The target is a pyrin domain-containing protein from Aplocheiloidei.

Target sequence: MASEQLLKTLENMSNDDFETFKWFLEKPVVEDCKPIPKCHLEDAKRTKIVTKMIESYGDNLAVKVAIEVLRKQRLNDVAEKLKKAYEGE

Starting nanobody, numbered sequentially rather than by an antibody scheme: QVQLQESGGGLVQAGGSLRLSCAASGIIISSKAAAWYRQTPGKQRERIAIILRNGRMLYVDSVKGRFTISRDDAKNTMYLQMNSLIPEDTAVYYCNLKDLGKDGSESFWGRGTQVTVSS

Here is the predicted structure of the unmutated complex.
Amino acid sequence: MASEQLLKTLENMSNDDFETFKWFLEKPVVEDCKPIPKCHLEDAKRTKIVTKMIESYGDNLAVKVAIEVLRKQRLNDVAEKLKKAYEGE
Amino acid sequence: QVQLQESGGGLVQAGGSLRLSCAASGIIISSKAAAWYRQTPGKQRERIAIILRNGRMLYVDSVKGRFTISRDDAKNTMYLQMNSLIPEDTAVYYCNLKDLGKDGSESFWGRGTQVTVSS
């Protein structure tokens, strides 16, 4: 499930990397995909971020957005792990 | 007792520069995420720059390339170098320290310093 894989990914991040994730999530990282307004992200817990992403994008697009955010913040190994885990291996 | 005191604000003409300082007592700046916010009258306070514990620096697009956040751990002081100022930068600037945790974050705020950019 997208929510489970997203939460595992965010929970394994340092607090600094999670803050960075939220910062890039406020930007248009996927073509034709509206970013989540920063008022919904600032000071949010990891569980709330996952909920907001699923509500905003649905399962598949939420995972695609997360992968691109992770790449923008230079966490390419984490991005690839999420991609493989979600694709069902 | 935690105290954050901003300084370096004032009146400056468009195109000019200012350097804001935030001196901390009762708290170690390098142990927290350190950020600058600004607020114009009638608007919500907005985060414009942050320096994380790991040294990563992030900026909003409206200030990127013009403003530089930094800290001096020996002086327990954070800075904001503001270049190429425009009238839209007129605001009260606040320093903020965040204790980033998995259950949320705790913030400490300065009193603010006014920056006014004349056209």
């Amino acid at each position: 499930m997208a929510s489970e894989q997203l939460l595992k990914t965010l929970e394994n991040m340092s607090n600094d990397d999670f803050e960075t994730f939220k910062w890039f999530l406020e930007k248009p990282v996927v073509e034709d995909c509206k970013p989540i307004p920063k008022c919904h992200l600032e000071d949010a817990k990891r569980t709330k971020i996952v909920t907001k992403m699923i509500e905003s994008y649905g399962d598949n697009l939420a995972v695609k957005v997360a992968i691109e955010v992770l790449r923008k913040q230079r966490l390419n190994d984490v991005a690839e792990k999420l991609k493989k885990a979600y694709e069902g291996e | 007792q935690v105290q954050l005191q901003e300084s370096g604000g004032g009146l400056v003409q468009a195109g000019g520069s200012l350097r804001l300082s935030c001196a901390a007592s009762g708290i170690i700046i390098s142990s927290k995420a350190a950020a600058w916010y600004r607020q114009t009258p009638g608007k919500q306070r907005e985060r414009i720059a942050i320096i994380l514990r790991n040294g990563r620096m992030l900026y909003v697009d409206s200030v990127k390339g013009r403003f530089t956040i930094s800290r001096d751990d020996a002086k327990n002081t954070m800075y904001l170098q503001m270049n190429s100022l425009i009238p839209e930068d007129t605001a009260v600037y606040y320093c903020n320290l965040k204790d980033l945790g998995k259950d949320g974050s705790e913030s400490f705020w300065g009193r603010g310093t006014q920056v006014t950019v004349s056209s």

Every structure and binding effect described here is computed, not measured.

The first design pairs N54K in the binder's CDR2 with K98Y in CDR3, and it is predicted to weaken binding greatly. Originally, N54 rests against target D16 and shares a backbone hydrogen bond with it, while K98 forms a salt bridge with target D43. The mutant cannot be placed reliably on the target. Tyrosine gives up a charge pair and lysine may fit poorly beside D16, but either could be responsible. The starting sequence remains the working design.

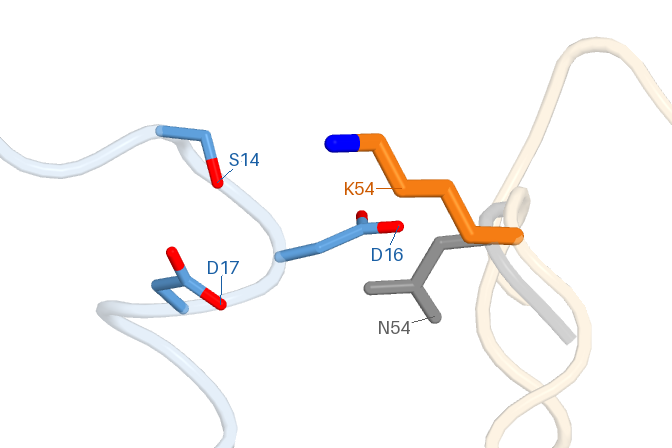
N54K near target S14, D16 and D17, with the old side chain gray, the new one orange and target residues blue. Only one of the repeated predictions is pictured each time, with dashes for its possible hydrogen bonds; the text goes by what most predictions agree on, which may be fewer bonds.

Y59M, in CDR2, likely leaves complex formation unaffected. The tyrosine only grazes target W23 and K27, and the methionine only grazes W23, although the binder's neighboring V60 now leans on that tryptophan. A side chain this peripheral seems to have little contact to lose. We keep Y59.

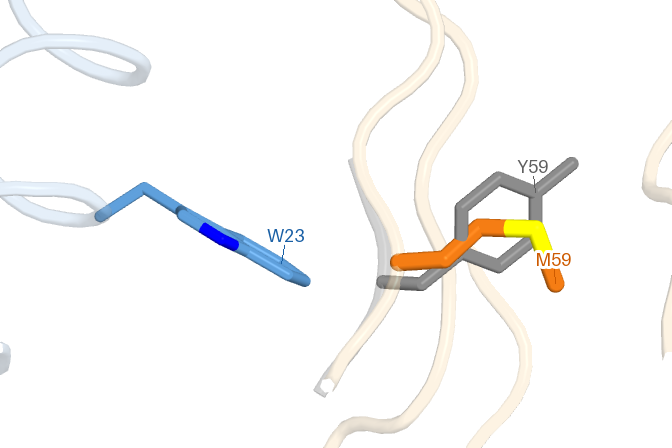
Y59M beside target W23.

The sequence containing L58N, also in CDR2, is predicted to bind far more loosely. L58 lies against target T20, W23 and F24, a largely nonpolar patch on a helix, and with asparagine no convincing complex emerges. The two side chains are similar in size, so the probable cost is setting a polar amide against aromatic rings that cannot replace its hydrogen bonds to water. L58 stays.

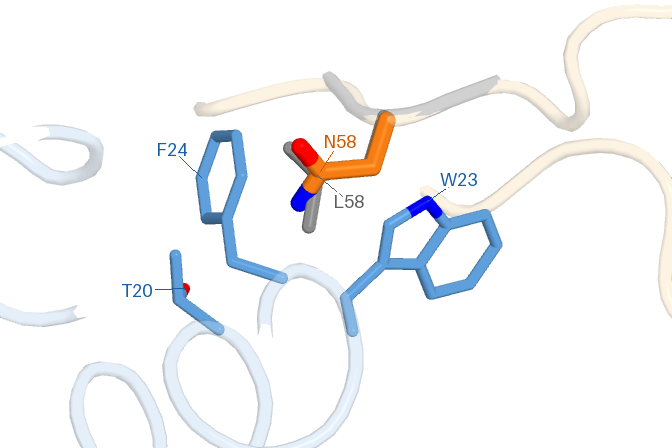
L58N laid onto the earlier pose, with target T20, W23 and F24.

The binder with S30R in CDR1 and S105N in CDR3 should bind more avidly than the working design. Position 30 makes no lasting contact before or after. S105 has a hydrogen bond to target D43, whereas N105 sits against D43 and hydrogen-bonds to both it and target E19. The longer amide thus links a loop and a helix of the target, while the binder's R53 loses its backbone hydrogen bond to target D16. The contacts point to S105N, though neither mutation is tested alone. Both enter the working design.

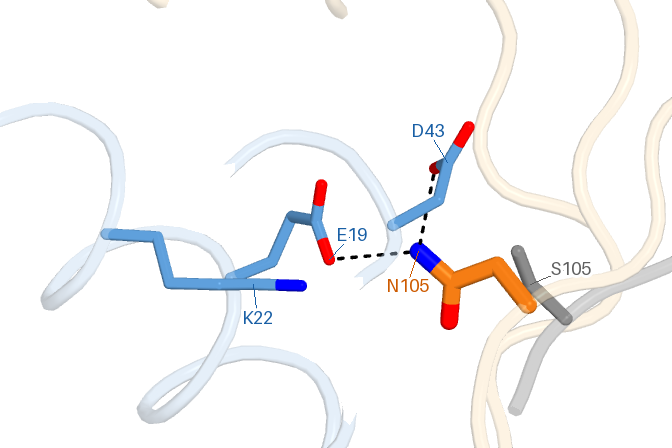
S105N among target E19, K22 and D43.

In the computational screen, N105R is predicted to weaken binding. A positive charge near two acids sounds attractive, yet the arginine keeps none of the asparagine's contacts with target E19 and D43. The binder's framework R47 also trades its salt bridge with target E26 for contact with target E42. Arginine is probably too long for the spot, so we retain N105.

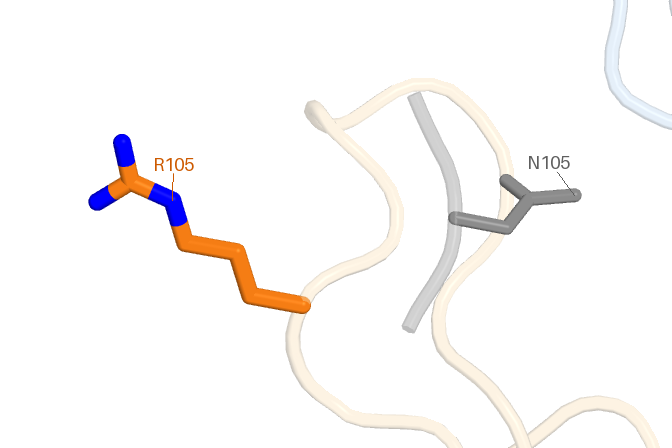
N105R, with the old binder laid onto the new pose and no target residue close enough to draw.

The CDR2 pair L52H and N54H likely disfavors complex formation strongly. L52 normally lies across target D16 and E19, and N54 also meets D16. With both histidines, the model finds no dependable binding arrangement. Two rigid rings may crowd this part of the target helix, but their effects cannot be separated. Neither is kept.

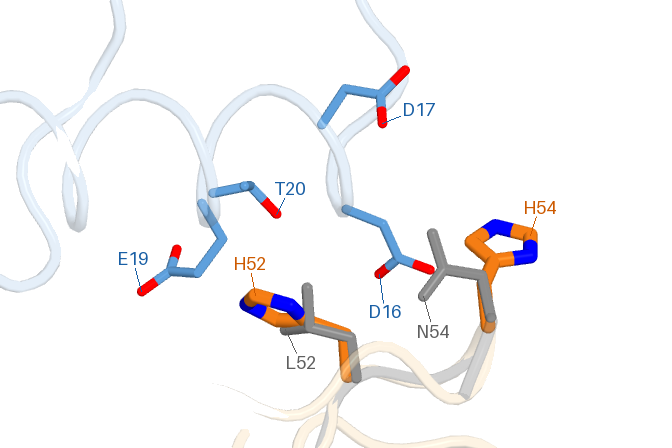
L52H and N54H laid onto the earlier pose, near target D16, D17, E19 and T20.

The sequence containing K102M, in CDR3, is expected to bind about as tightly as the working design. The lysine merely brushes target E11, N15, K45 and R46, while methionine settles against E11 and R46. Closer contact brings no evident benefit at this mixed-charge edge, and K102 stays.

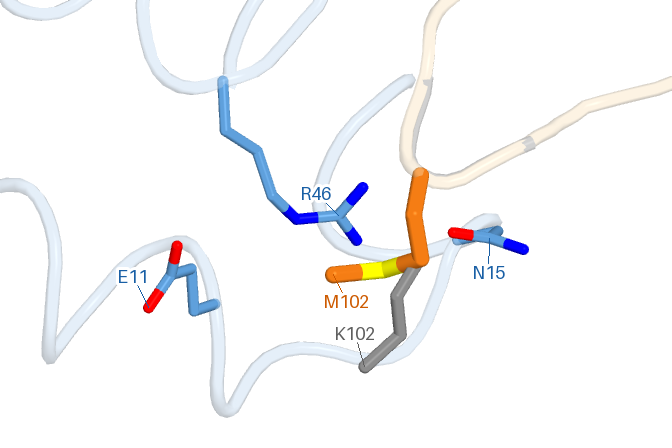
K102M with target E11, N15 and R46.

The binder with G101S in CDR3 should bind less avidly than the working design. Glycine has glancing contact with target N15 and R46, and serine with N15 alone. The larger changes lie elsewhere: the binder's N105 loses its hydrogen bonds to target E19 and D43, and its R47 leaves target E26 for E42. Glycine permits backbone shapes that serine disfavors, so the loop may shift in this sequence. We keep G101.

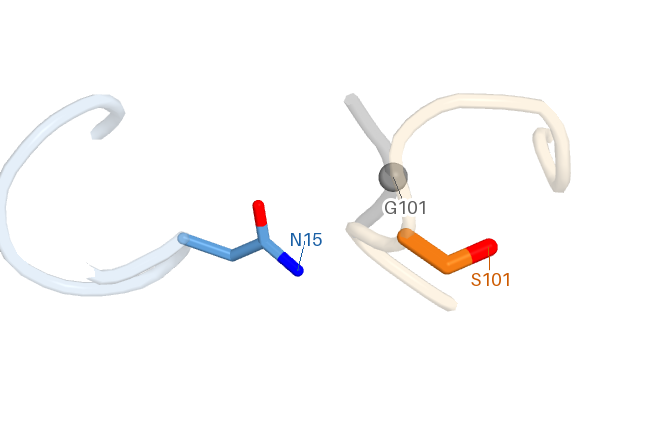
G101S beside target N15.

L52I, in CDR2, is predicted to weaken binding. Both side chains lie against target D16 and E19, so the contacts do not explain the difference. Isoleucine branches closer to the backbone and may fit less comfortably. L52 is retained.

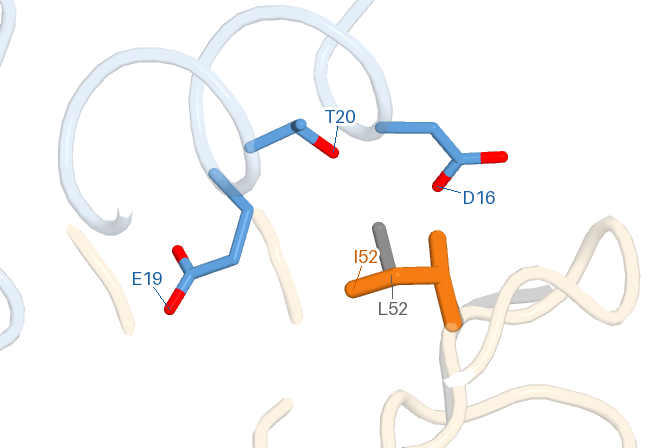
L52I with target D16, E19 and T20.

Combining D99R and G101S in CDR3 likely leaves complex formation unaffected. Position 99 stays clear of the target, and S101 skims target N15 and R46 as glycine does. The binder's L100 loses its backbone hydrogen bond to N15, but the N105 bonds survive. Since G101S alone is unfavorable, R99 may compensate indirectly, and the cost of serine appears to depend on its neighbors. The pair is set aside.

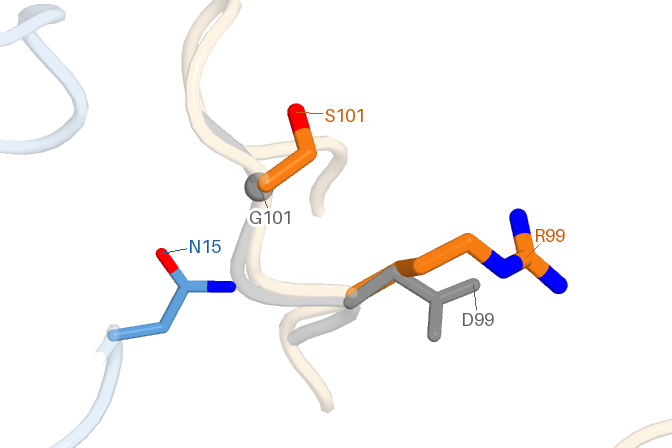
G101S and D99R, with target N15.

The sequence containing Y59D, in CDR2, is predicted to bind more loosely. Tyrosine makes marginal contact with target W23, and aspartate with W23 and K27, without forming a salt bridge. These contacts say little about the loss. Because methionine is tolerated, the position may prefer a larger, uncharged side chain, perhaps to support the binder's own structure. Y59 stays.

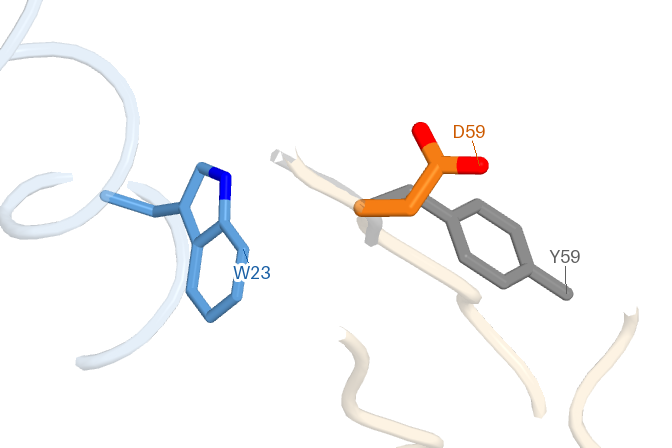
Y59D beside target W23.

The binder with Y59S in CDR2 and N105W in CDR3 should bind much less avidly than the working design. Y59 hardly reaches target W23, whereas N105 bridges target E19 and D43, and the double mutant yields no trustworthy complex. A bulky indole is unlikely to reproduce that bridge, but a small residue at 59 could also contribute. Both mutations are dropped.

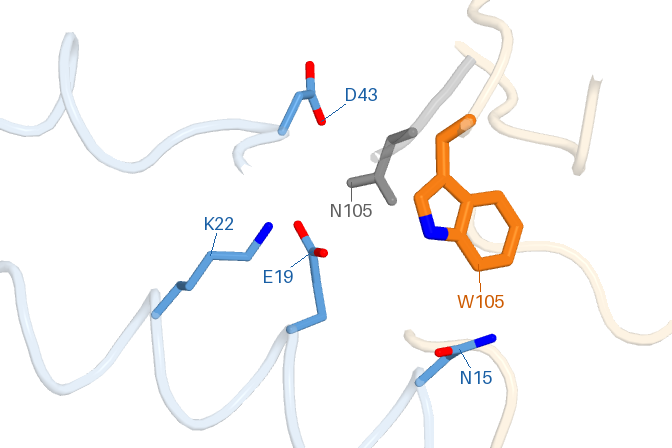
N105W laid onto the earlier pose, among target N15, E19, K22 and D43.

Together, L58F in CDR2 and L100D in CDR3 are predicted to weaken binding greatly. L58 covers target T20, W23 and F24, while L100 rests on target N15 and E19 and has a backbone hydrogen bond with N15. The mutant's position on the target is unresolved. Aspartate would put a negative charge beside E19, and phenylalanine adds bulk, so this design alone cannot identify the cause. Both leucines remain.

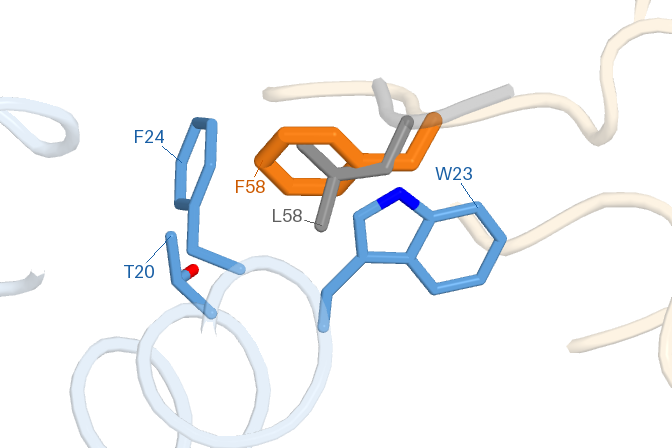
L58F with target T20, W23 and F24.

S107N, in CDR3, likely favors complex formation. Serine only just reaches target D43, whereas the longer asparagine hydrogen-bonds to it. D43 already engages the binder's K98 and N105, and its carboxylate can accept several hydrogen bonds at once. With no other contact changing, this added bond is the probable source of the gain. S107N joins the working design.

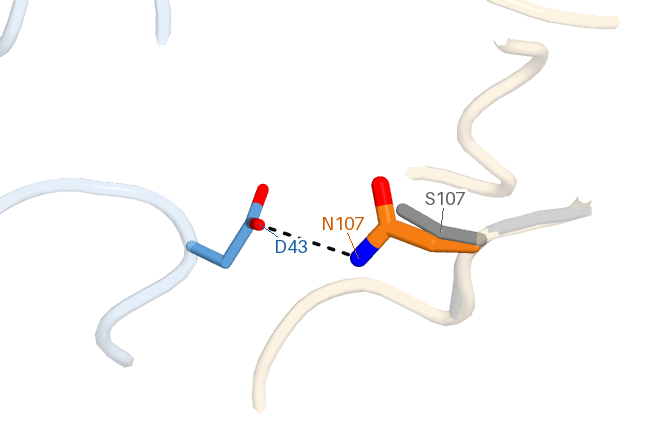
S107N beside target D43.

The sequence containing L58F in CDR2 and K102R in CDR3 is expected to bind with about the same tightness. F58 keeps contact with target T20 and W23 but loses F24. R102 goes beyond lysine's faint contacts to hydrogen-bond with the backbone of target E11, though it approaches the like-charged target R46. The binder's R47 gains contact with target E42, and its R56 loses a hydrogen bond to the backbone of target Q73. Phenylalanine is tolerated here, which suggests that L100D causes the earlier large loss, although the surrounding sequences differ. Neither mutation is adopted.

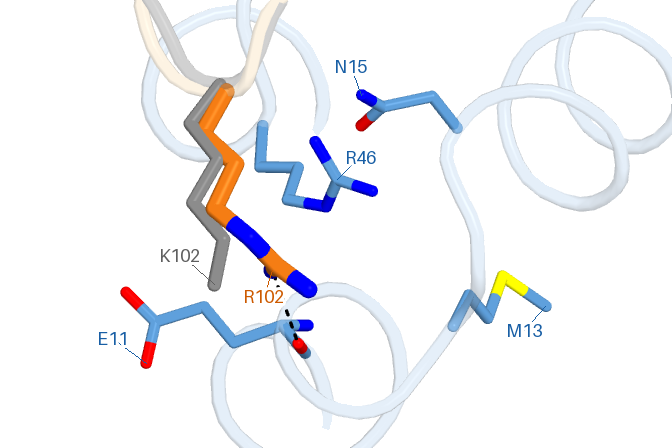
K102R with target E11, M13, N15 and R46.

The binder with K102R alone should bind about as avidly as the working design. Where lysine barely engages, arginine forms a salt bridge and a backbone hydrogen bond with target E11, but it again sits near target R46. Attraction and repulsion may cancel. The result also implies that L58F is roughly neutral in the preceding design. We keep K102.

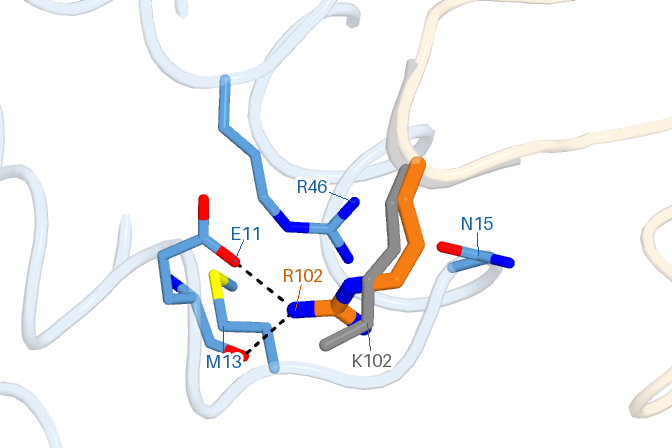
K102R on its own, with target E11, M13, N15 and R46.

I28T, in CDR1, is predicted to leave binding essentially unchanged. Neither side chain makes persistent contact with the target, so the added polarity has nothing to act on at the interface. I28 stays.

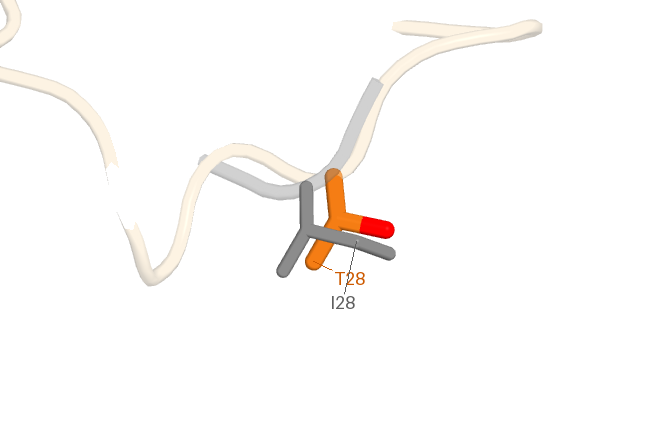
I28T, with no target residue close enough to draw.

L58V, in CDR2, likely disfavors complex formation strongly. Leucine spans target T20, W23 and F24, and with valine no credible binding geometry is found. Valine is nonpolar but shorter, and it branches next to the backbone. Taken with asparagine and phenylalanine, this suggests that the patch requires both hydrophobicity and reach. L58 is retained.

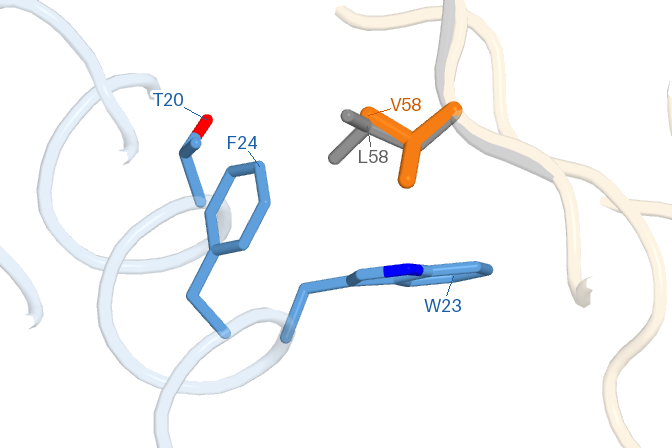
L58V laid onto the earlier pose, with target T20, W23 and F24.

The sequence containing D103E, in CDR3, is predicted to bind about as tightly as the working design. Aspartate scarcely meets target K45, while the longer glutamate forms a salt bridge with it. The binder's N105 also gains a backbone-to-backbone hydrogen bond with target D43. A peripheral salt bridge competes with water and restrains flexible side chains, which may explain the lack of benefit. D103 stays.

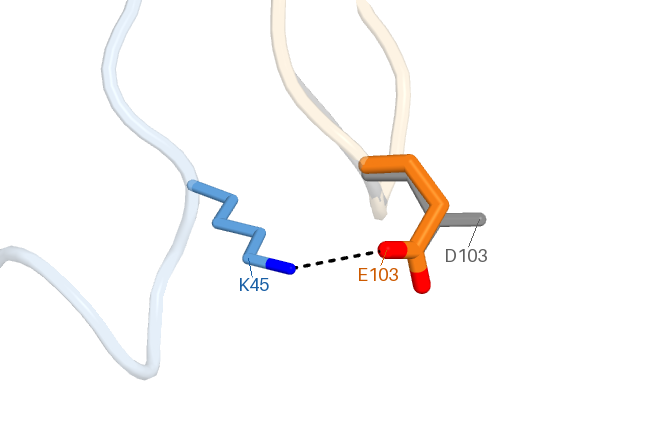
D103E beside target K45.

The best design overall carries S30R, S105N and S107N. It is predicted to bind far better than the starting nanobody, with moderate confidence in the modelled interface.

Final sequence: QVQLQESGGGLVQAGGSLRLSCAASGIIIRSKAAAWYRQTPGKQRERIAIILRNGRMLYVDSVKGRFTISRDDAKNTMYLQMNSLIPEDTAVYYCNLKDLGKDGNENFWGRGTQVTVSS

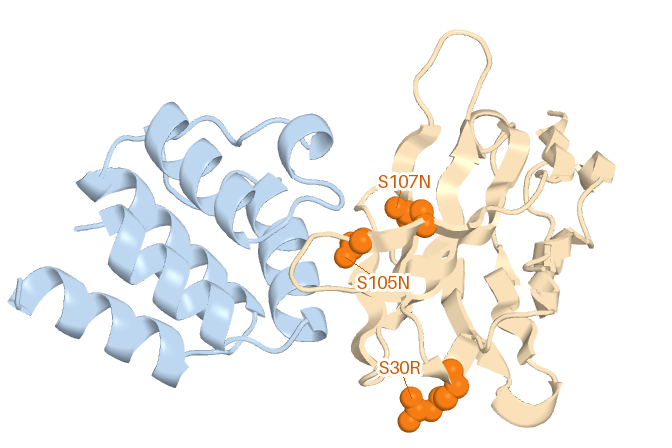
The final complex, with the target pale blue, the binder pale orange and the side chains that differ from the start as orange spheres.

The predictions favor a binder that covers target T20, W23 and F24 with a sufficiently long hydrophobic side chain at position 58, where leucine serves and phenylalanine is tolerated. The binder's I50 and R47 add contact with W23. They also favor compact, neutral hydrogen-bond donors at the target's acids: asparagine at 105 to link E19 and D43, and asparagine at 107 beside the salt bridge from binder K98 to D43. Along the target's N15 to E19 stretch, they support keeping binder L52, N54 and L100, although the evidence for 54, 98 and 100 comes only from paired mutations. Salt bridges from binder R47, R53 and D61 to target E26, D16 and K27, respectively, are also present in the final model but untested.

The predictions argue against asparagine or valine at binder position 58, isoleucine at 52, aspartate at 59 and probably at 100, long or bulky residues at 105, and serine at 101 on its own. Extra contacts from positions 102 and 103 to the target's charged rim bring no predicted gain.